Shaping a nanobody against arginine decarboxylase AaxB

The target was the pyruvoyl-dependent arginine decarboxylase AaxB from Chloroflexota, possibly just one domain of it.

Target sequence: MFQPKYACLVTGASEGETELNAFDNALLEAGIGDINLIKASSIMPPEVEVVQELGTLGKGAFLPVVYTAVSSKQRGDILVAAIGYGRSDDGFGVIMEASDVNRQEEEVRKEVEEKIKFAFARRGIALEEIRVLSKTHKVQECGCVIAACVFY

The site lay where a helix carrying E105, E106, R109, K110, E113 and K117 ran alongside loop residue L127 and a strand from E128 to V132. The binder was a nanobody, numbered here sequentially rather than by an antibody scheme.

Starting binder: QVQLVESGGGSVQAGGSLRLSCAASGSTSSLYLMGWFRQAPGKEREGVAALDTLFGNTYYANSVKGRFTVSLDNAKNTVYLQMNSLKPEDTALYYCAAGDTFFRKGLLSERYNYWGQGTQVTVSA

In silico complex, binder last:
């Protein structure tokens, strides 16, 4: 049973020859391009320490990640991705994300905040801590942006 | 990154007023907490006043409630500390601080990851 010690919010954006290559390149910029992502849903474990900078990850490791990504081949598109967490006083919480094309970064960040608020309201728990990280990218030929919470 | 620059410090007689300003630049849209801390010689740094941008709450140390007011001018990305009825005990180096993580208890210095250089406030008896 995997029990992560740390969580870190990361973002990345890049261009690539194909959409998958742009995604791979965006993962590399985010510092998680050399691991296998196991998609996790939306739960922050209470024991996990959130760190500001990503630690060393073993190449090829299989790590749980909550993430969103968006790509476009339309020159001039502005890509936006945001991810955030909210925690209660015991550290339990949620991780929410949003991404879009040609929306204001602040609007996408507020969408993440609202998703977190809704999740806490539905669970009947108090929101004691919140942090949101976001990234934008202007597409040149084929671009991708990612926002992620990686557990390790 | 975020840079914080304080101004408005100086010397004043007890009972007087001062207004401190802190201009924020850089990635300011990511900031959830903005506030003021102070450190007198030989003492630990303590929280004075803060506000959050998520719920609009303000936070004050008991020693300054009713005398100090924190406010934010979003158009200028500037946080202010209006200090009235100043006492000699308010003499300290005042720091502006900002945090990119919201915490409901906004006066704990460990919740802030950006700090200004400080501005001196001196209150004579």
């Amino acid at each position: 049973m995997f029990q992560p010690k740390y969580a870190c919010l990361v973002t990345g954006a890049s261009e690539g020859e194909t959409e998958l290559n742009a995604f791979d390149n965006a993962l590399l910029e985010a510092g998680i391009g050399d691991i296998n992502l196991i998609k996790a849903s939306s739960i922050m474990p209470p024991e996990v320490e959130v760190v500001q900078e990503l630690g060393t990850l073993g190449k090829g490791a299989f790590l749980p990640v909550v993430y969103t990504a968006v790509s476009s081949k339309q020159r001039g598109d502005i890509l936006v991705a945001a991810i955030g967490y909210g925690r209660s006083d015991d550290g339990f919480g949620v991780i929410m994300e949003a991404s879009d094309v040609n929306r204001q970064e602040e609007e996408v960040r507020k969408e993440v905040e609202e998703k977190i608020k809704f999740a806490f309201a539905r669970r009947g728990i108090a929101l004691e801590e919140i942090r949101v990280l976001s990234k934008t990218h202007k597409v040149q030929e084929c671009g991708c942006v990612i926002a992620a919470c990686v557990f390790y | 990154q975020v840079q914080l620059v304080e101004s408005g410090g100086g010397s004043v007689q007890a009972g007087g007023s001062l207004r401190l300003s802190c201009a924020a630049s850089g990635s300011t849209s990511s900031l959830y907490l903005m506030g003021w801390f102070r450190q007198a010689p030989g003492k630990e740094r303590e929280g004075v006043a803060a506000l959050d941008t998520l719920f609009g709450n303000t936070y004050y140390a008991n020693s300054v409630k009713g005398r100090f007011t924190v406010s934010l001018d979003n158009a200028k990305n500037t946080v202010y500390l209006q200090m009235n009825s100043l006492k000699p005990e308010d003499t300290a180096l005042y720091y502006c601080a900002a945090g990119d993580t919201f915490f409901r208890k906004g006066l704990l210095s460990e919740r802030y990851n950006y700090w200004g250089q400080g501005t001196q406030v001196t209150v004579s008896a």

Every structure and every effect on binding came from computational prediction, not measurement. Each mutant was made from, and compared with, the best design so far, the baseline. Substituted residues always belonged to the binder, and the partners they touched to the target.

We began with F102L in CDR3, where the phenylalanine lay against target E128, E129 and I130. After this substitution, the binder was predicted to hold on about as tightly as before. Leucine kept the backbone hydrogen bond and packing with I130, so these probably mattered more than the other contacts. The baseline stayed.

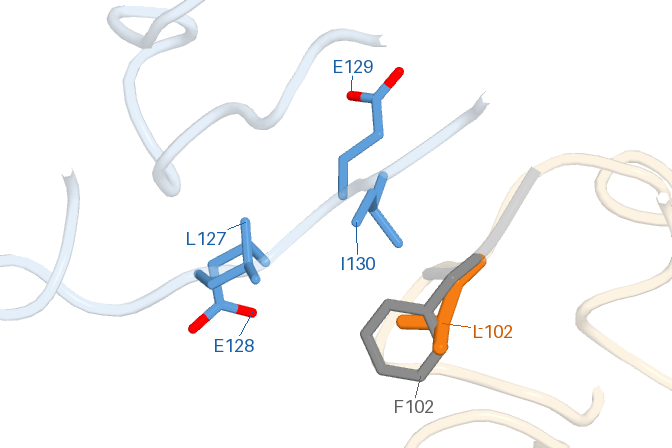
F102L beside target L127, E128, E129 and I130, with the old side chain gray, the new one orange and target residues blue. Each close-up shows one of several predicted models, with close polar atoms joined by dashes; the discussion ignores those that don't recur across predictions.

S30K+Y32W changed CDR1, where S30 grazed target R109 and Y32 packed against and hydrogen-bonded to E113. With both introduced, predicted binding declined sharply. No reliable pose emerged; lysine near R109 or an oversized ring could have been responsible.

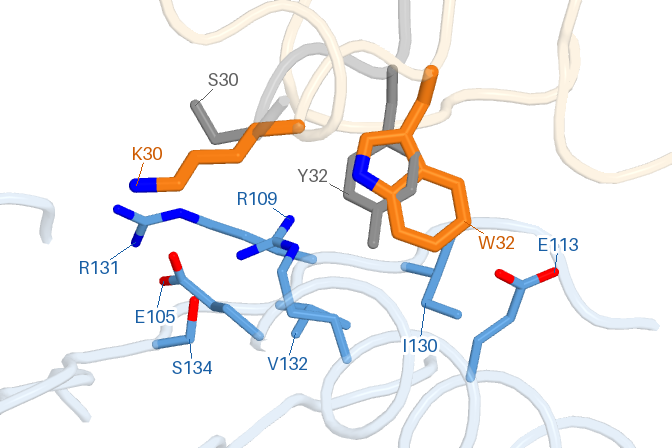
S30K+Y32W near target R109, E113, I130, R131 and V132.

L54I altered a CDR2 leucine resting on target E113, K117 and I130. It improved modelled binding and entered the baseline. Isoleucine still packed against E113 and I130, and its backbone hydrogen-bonded to K117, while binder Y32 gained a hydrogen bond to R109 and packing on R131. The earlier branch in the side chain may have seated both loops better.

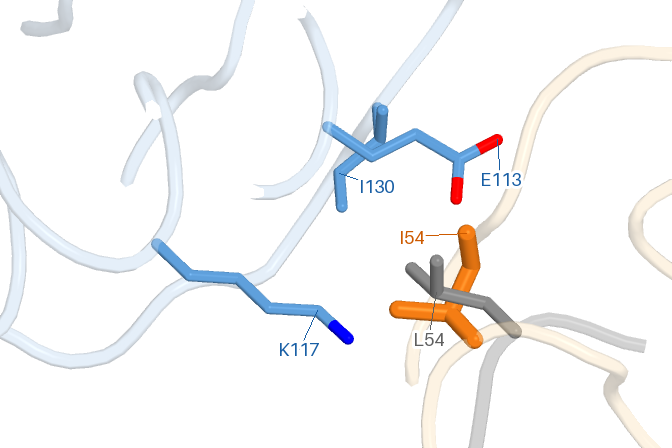
L54I with target E113, K117 and I130.

I54E+F55I replaced that isoleucine and its neighbor, which touched target L127. Were the pair adopted, the target was expected to be held far more weakly. The model found no convincing placement, perhaps because a carboxylate suited neither acidic E113 nor nonpolar I130, although the loss of F55 could also have counted.

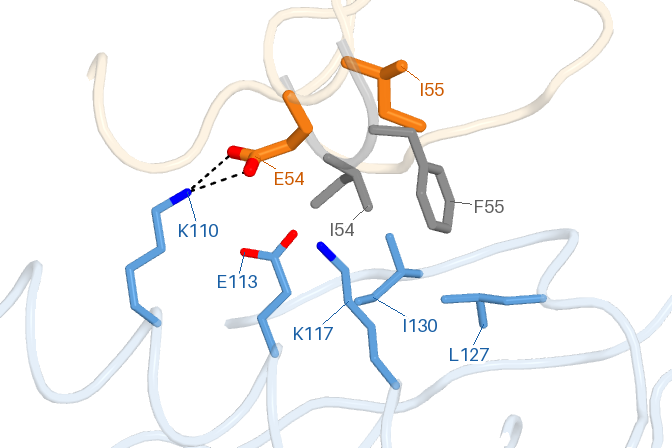
I54E+F55I near target K110, E113, K117, L127 and I130.

Y32L+I54R changed two residues that shared target E113 and I130, with Y32 also reaching R109, R131 and V132. The pair seemed to diminish predicted affinity greatly, leaving no trustworthy pose. Leucine could not replace the tyrosine's hydrogen bonds, and arginine may have been unwelcome near K117.

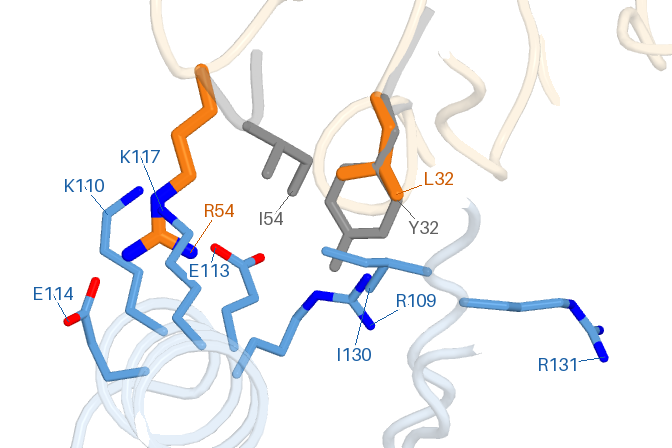
Y32L+I54R, laid onto the earlier design's pose, near target R109, E113, K117 and I130.

R104H replaced a CDR3 arginine that formed a salt bridge with target E128 and hydrogen-bonded to the L127 backbone. Afterward the binder held on more loosely in the prediction. Histidine kept packing and hydrogen bonds with E128, but lost the salt bridge and the L127 bond, and binder T101 let go of E129. Arginine's reach and charge were probably what was missed.

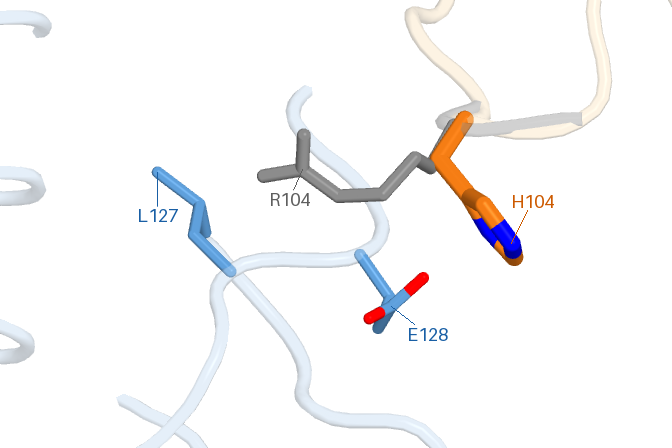
R104H beside target L127 and E128.

Y32K+F102R exchanged the tyrosine bridging helix and strand, and the phenylalanine covering target E128 through I130. When both were introduced, computed binding fell steeply, with no dependable pose. Despite the nearby glutamates, positive charges may have been poor replacements for rings lying against I130.

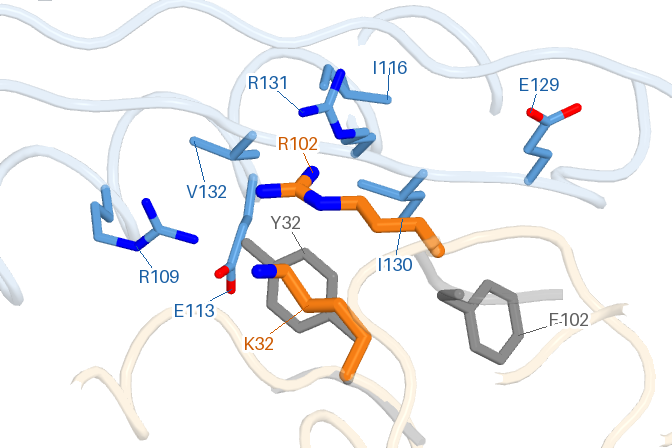
Y32K+F102R, laid onto the earlier design's pose, near target R109, E113, E129, I130 and R131.

Y32H+F102D changed those same two rings. It severely impaired predicted binding, and the placement was again uncertain. Aspartate would have faced an acidic stretch of strand, though the histidine might have shared the blame.

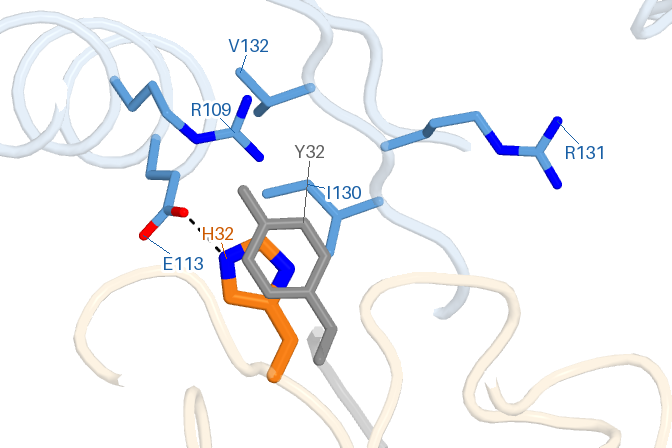
Y32H with target R109, E113, I130, R131 and V132.

S29Y+F102W paired the strand-covering phenylalanine with a CDR1 serine that only brushed target E106 and R109. With this pair, the target was expected to be held more tightly, and it became the baseline. Y29 hydrogen-bonded to E105 and lay across E105, E106 and R109, while W102 added L127 to its contacts. Binder F55 shifted from L127 to K117, and I54 left I130. Both larger rings plausibly buried more surface, but neither could be credited alone.

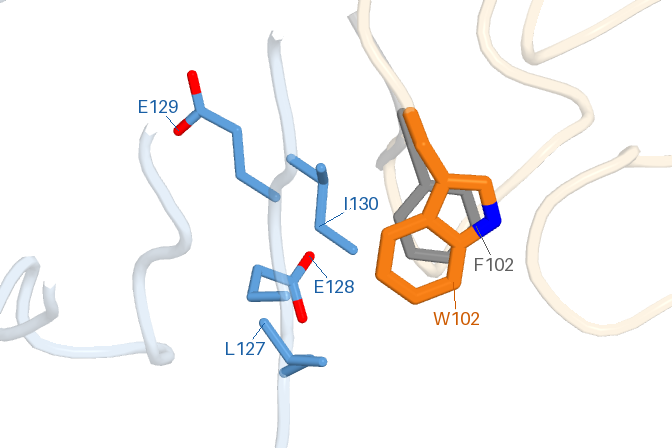
F102W with target L127, E128, E129 and I130.

Y32E+F103L replaced the tyrosine bonded to target R109 and E113, and a CDR3 phenylalanine resting on E129. Modelled affinity appeared to drop drastically, and no credible pose remained. Repulsion from E113 was one possible cause, and the missing rings another.

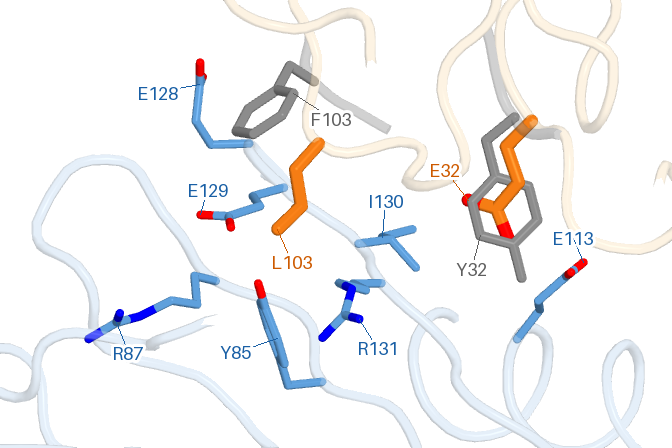
Y32E+F103L, laid onto the earlier design's pose, near target E113, E128, E129, I130 and R131.

F103Y+G106A changed that ring on target E129 and a CDR3 glycine with no steady partner. The resulting binder was predicted to grip more tightly, and both substitutions were kept. Y103 still packed against E129 and A106 made no lasting contact, so the contacts did not explain the gain. Alanine might have stiffened the loop.

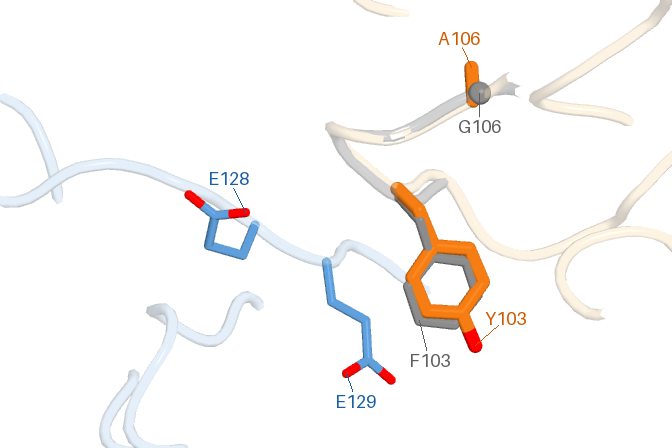
F103Y+G106A with target E128 and E129.

S30H+W102A replaced the serine grazing target R109 and the tryptophan spanning L127 through I130. With these in place, predicted binding declined heavily. H30 merely grazed R109 too, while A102 retained only its backbone bond to I130. Contacts shifted elsewhere, with binder Y32 losing its packing on E113 and D100 forming a salt bridge to R131. Since leucine had been tolerated at 102, the likeliest problem was too little nonpolar bulk.

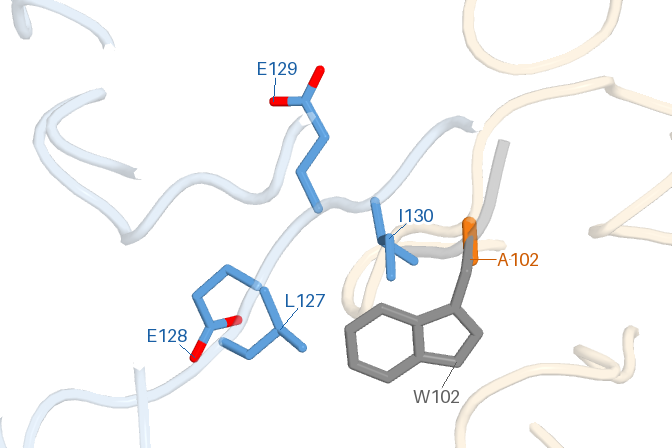
W102A beside target L127, E128, E129 and I130.

S30T+R111H changed the same serine and a CDR3 arginine with no stable target contact. The pair improved computed binding and joined the baseline. T30 now packed against target R109, plausibly through its added methyl group. H111 made no steady contact, but a contribution from it could not be excluded.

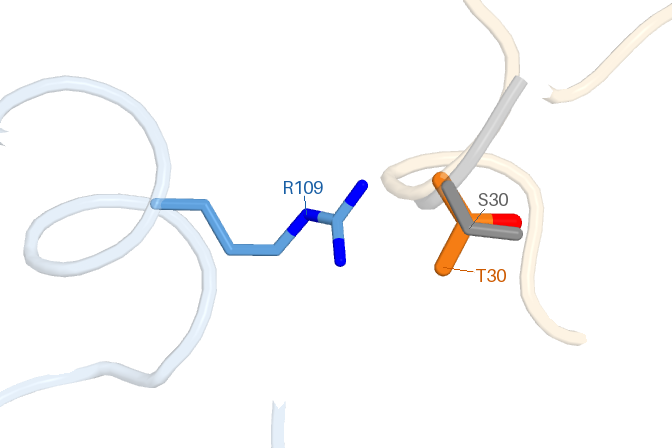
S30T beside target R109.

Y32N replaced the tyrosine that hydrogen-bonded to target R109 and E113 and packed against E113 and V132. Were it adopted, the target was expected to be held more weakly. Asparagine made only glancing contact with E113 and I130, suggesting that polarity was not enough without the ring's reach.

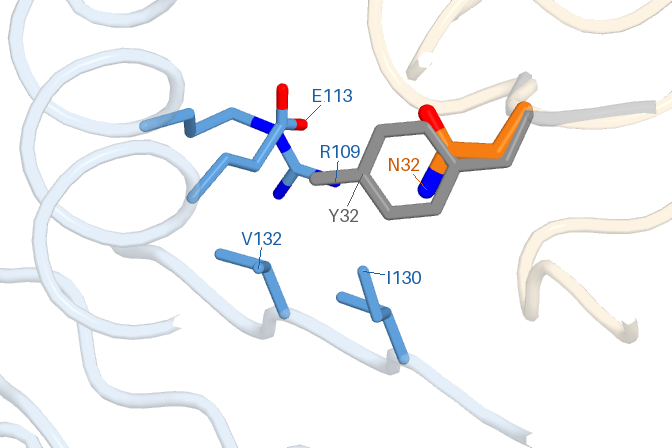
Y32N with target R109, E113, I130 and V132.

Y32N+Y103H repeated that substitution and also changed the tyrosine on target E129. It seemed to diminish predicted affinity greatly. H103 still touched E129, but binder F55 lost I130. Because the drop exceeded that of Y32N alone, the smaller, more polar histidine probably carried its own cost.

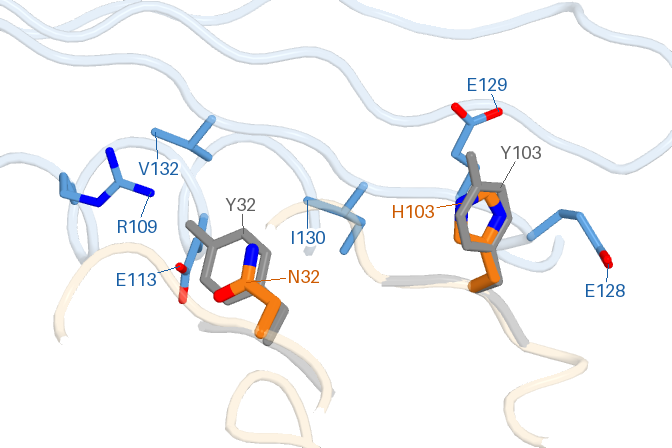
Y32N+Y103H near target R109, E113, E128, E129, I130 and V132.

Y29F removed the hydroxyl from the ring that hydrogen-bonded to target E105 and also touched E106 and R109. The binder was predicted to hold on about as tightly, and the baseline was unchanged. F29 still packed against E105 and R109, so the ring apparently mattered more than the hydrogen bond.

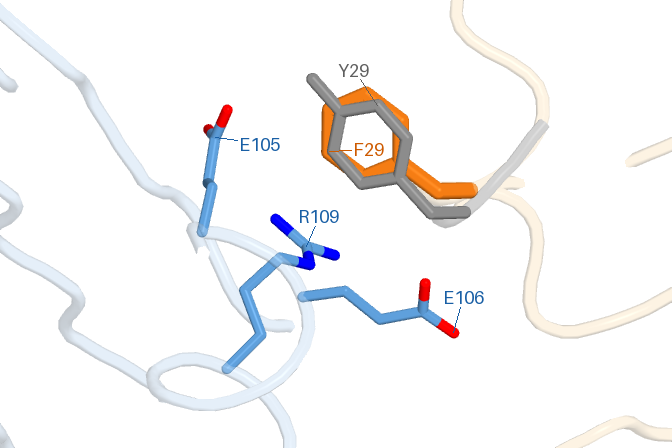
Y29F with target E105, E106 and R109.

Y29V+R104N changed that ring and the arginine paired with target E128. When both were introduced, modelled binding declined. V29 had no steady contact, and N104 kept hydrogen bonds to E128 but no salt bridge. New contacts elsewhere, including a bond from binder T30 to R109, came with lost bonds from Y32 and I54. Either shortened side chain could have caused the decline.

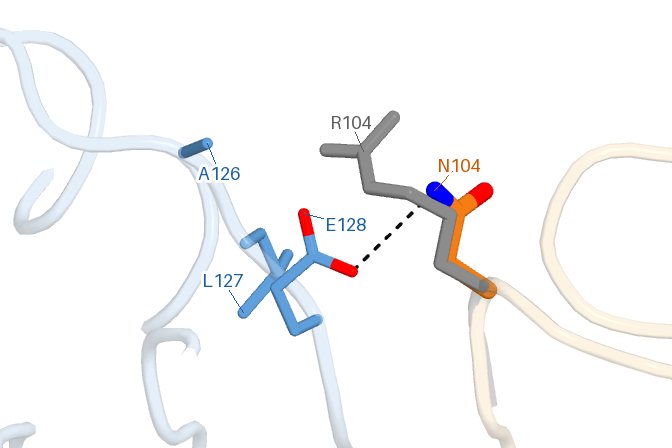
R104N beside target A126, L127 and E128.

Y103G removed the side chain resting on target E129. This strongly impaired predicted binding. Glycine only skimmed E128 and E129, and binder I54 lost its packing on E113. The ring may have braced CDR3 as well as covering the strand.

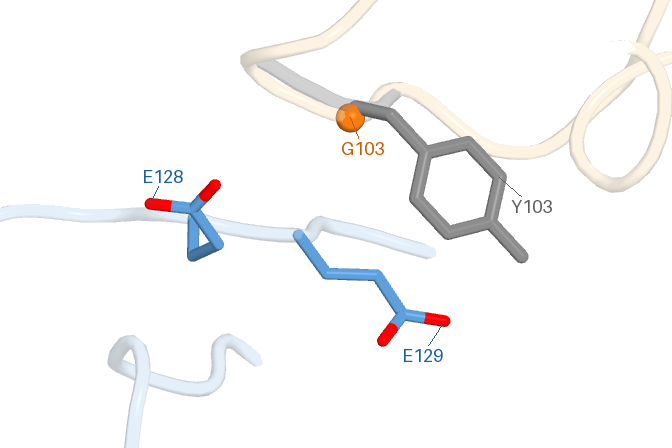
Y103G with target E128 and E129.

The best design overall therefore carried S29Y+S30T+L54I+F102W+F103Y+G106A+R111H. It was predicted to bind far better than the starting nanobody, with a confidently modelled interface.

Final binder: QVQLVESGGGSVQAGGSLRLSCAASGSTYTLYLMGWFRQAPGKEREGVAALDTIFGNTYYANSVKGRFTVSLDNAKNTVYLQMNSLKPEDTALYYCAAGDTWYRKALLSEHYNYWGQGTQVTVSA

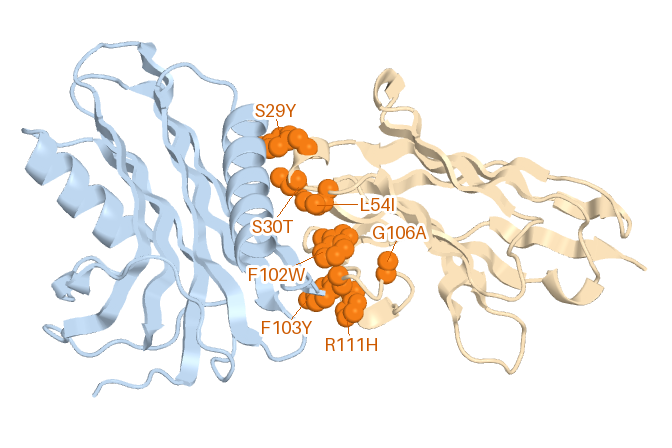
The whole final complex, with the target pale blue, the binder pale orange and the side chains that differ from the start as orange spheres.

So what did this target want? Charged as the site was, the predictions favored mostly rings and nonpolar side chains lying across it. Along the helix, they favored an aromatic at binder position 29 over target E105 and R109, and tyrosine at 32 to link R109 and E113 with the strand. Isoleucine suited 54, against E113 and I130, and the best design had threonine at 30 and kept phenylalanine at 55.

Along the strand, they favored a bulky hydrophobic residue at binder position 102, tryptophan in the best design, with its backbone bonded to target I130. Position 103 was best served by a six-membered ring over E129, and 104 by arginine paired with E128. The predictions argued against shrinking 32, 103 or 104, or cutting 102 down to alanine. They also discouraged charges at 32, 54 and 102, although those were only ever tried alongside another substitution.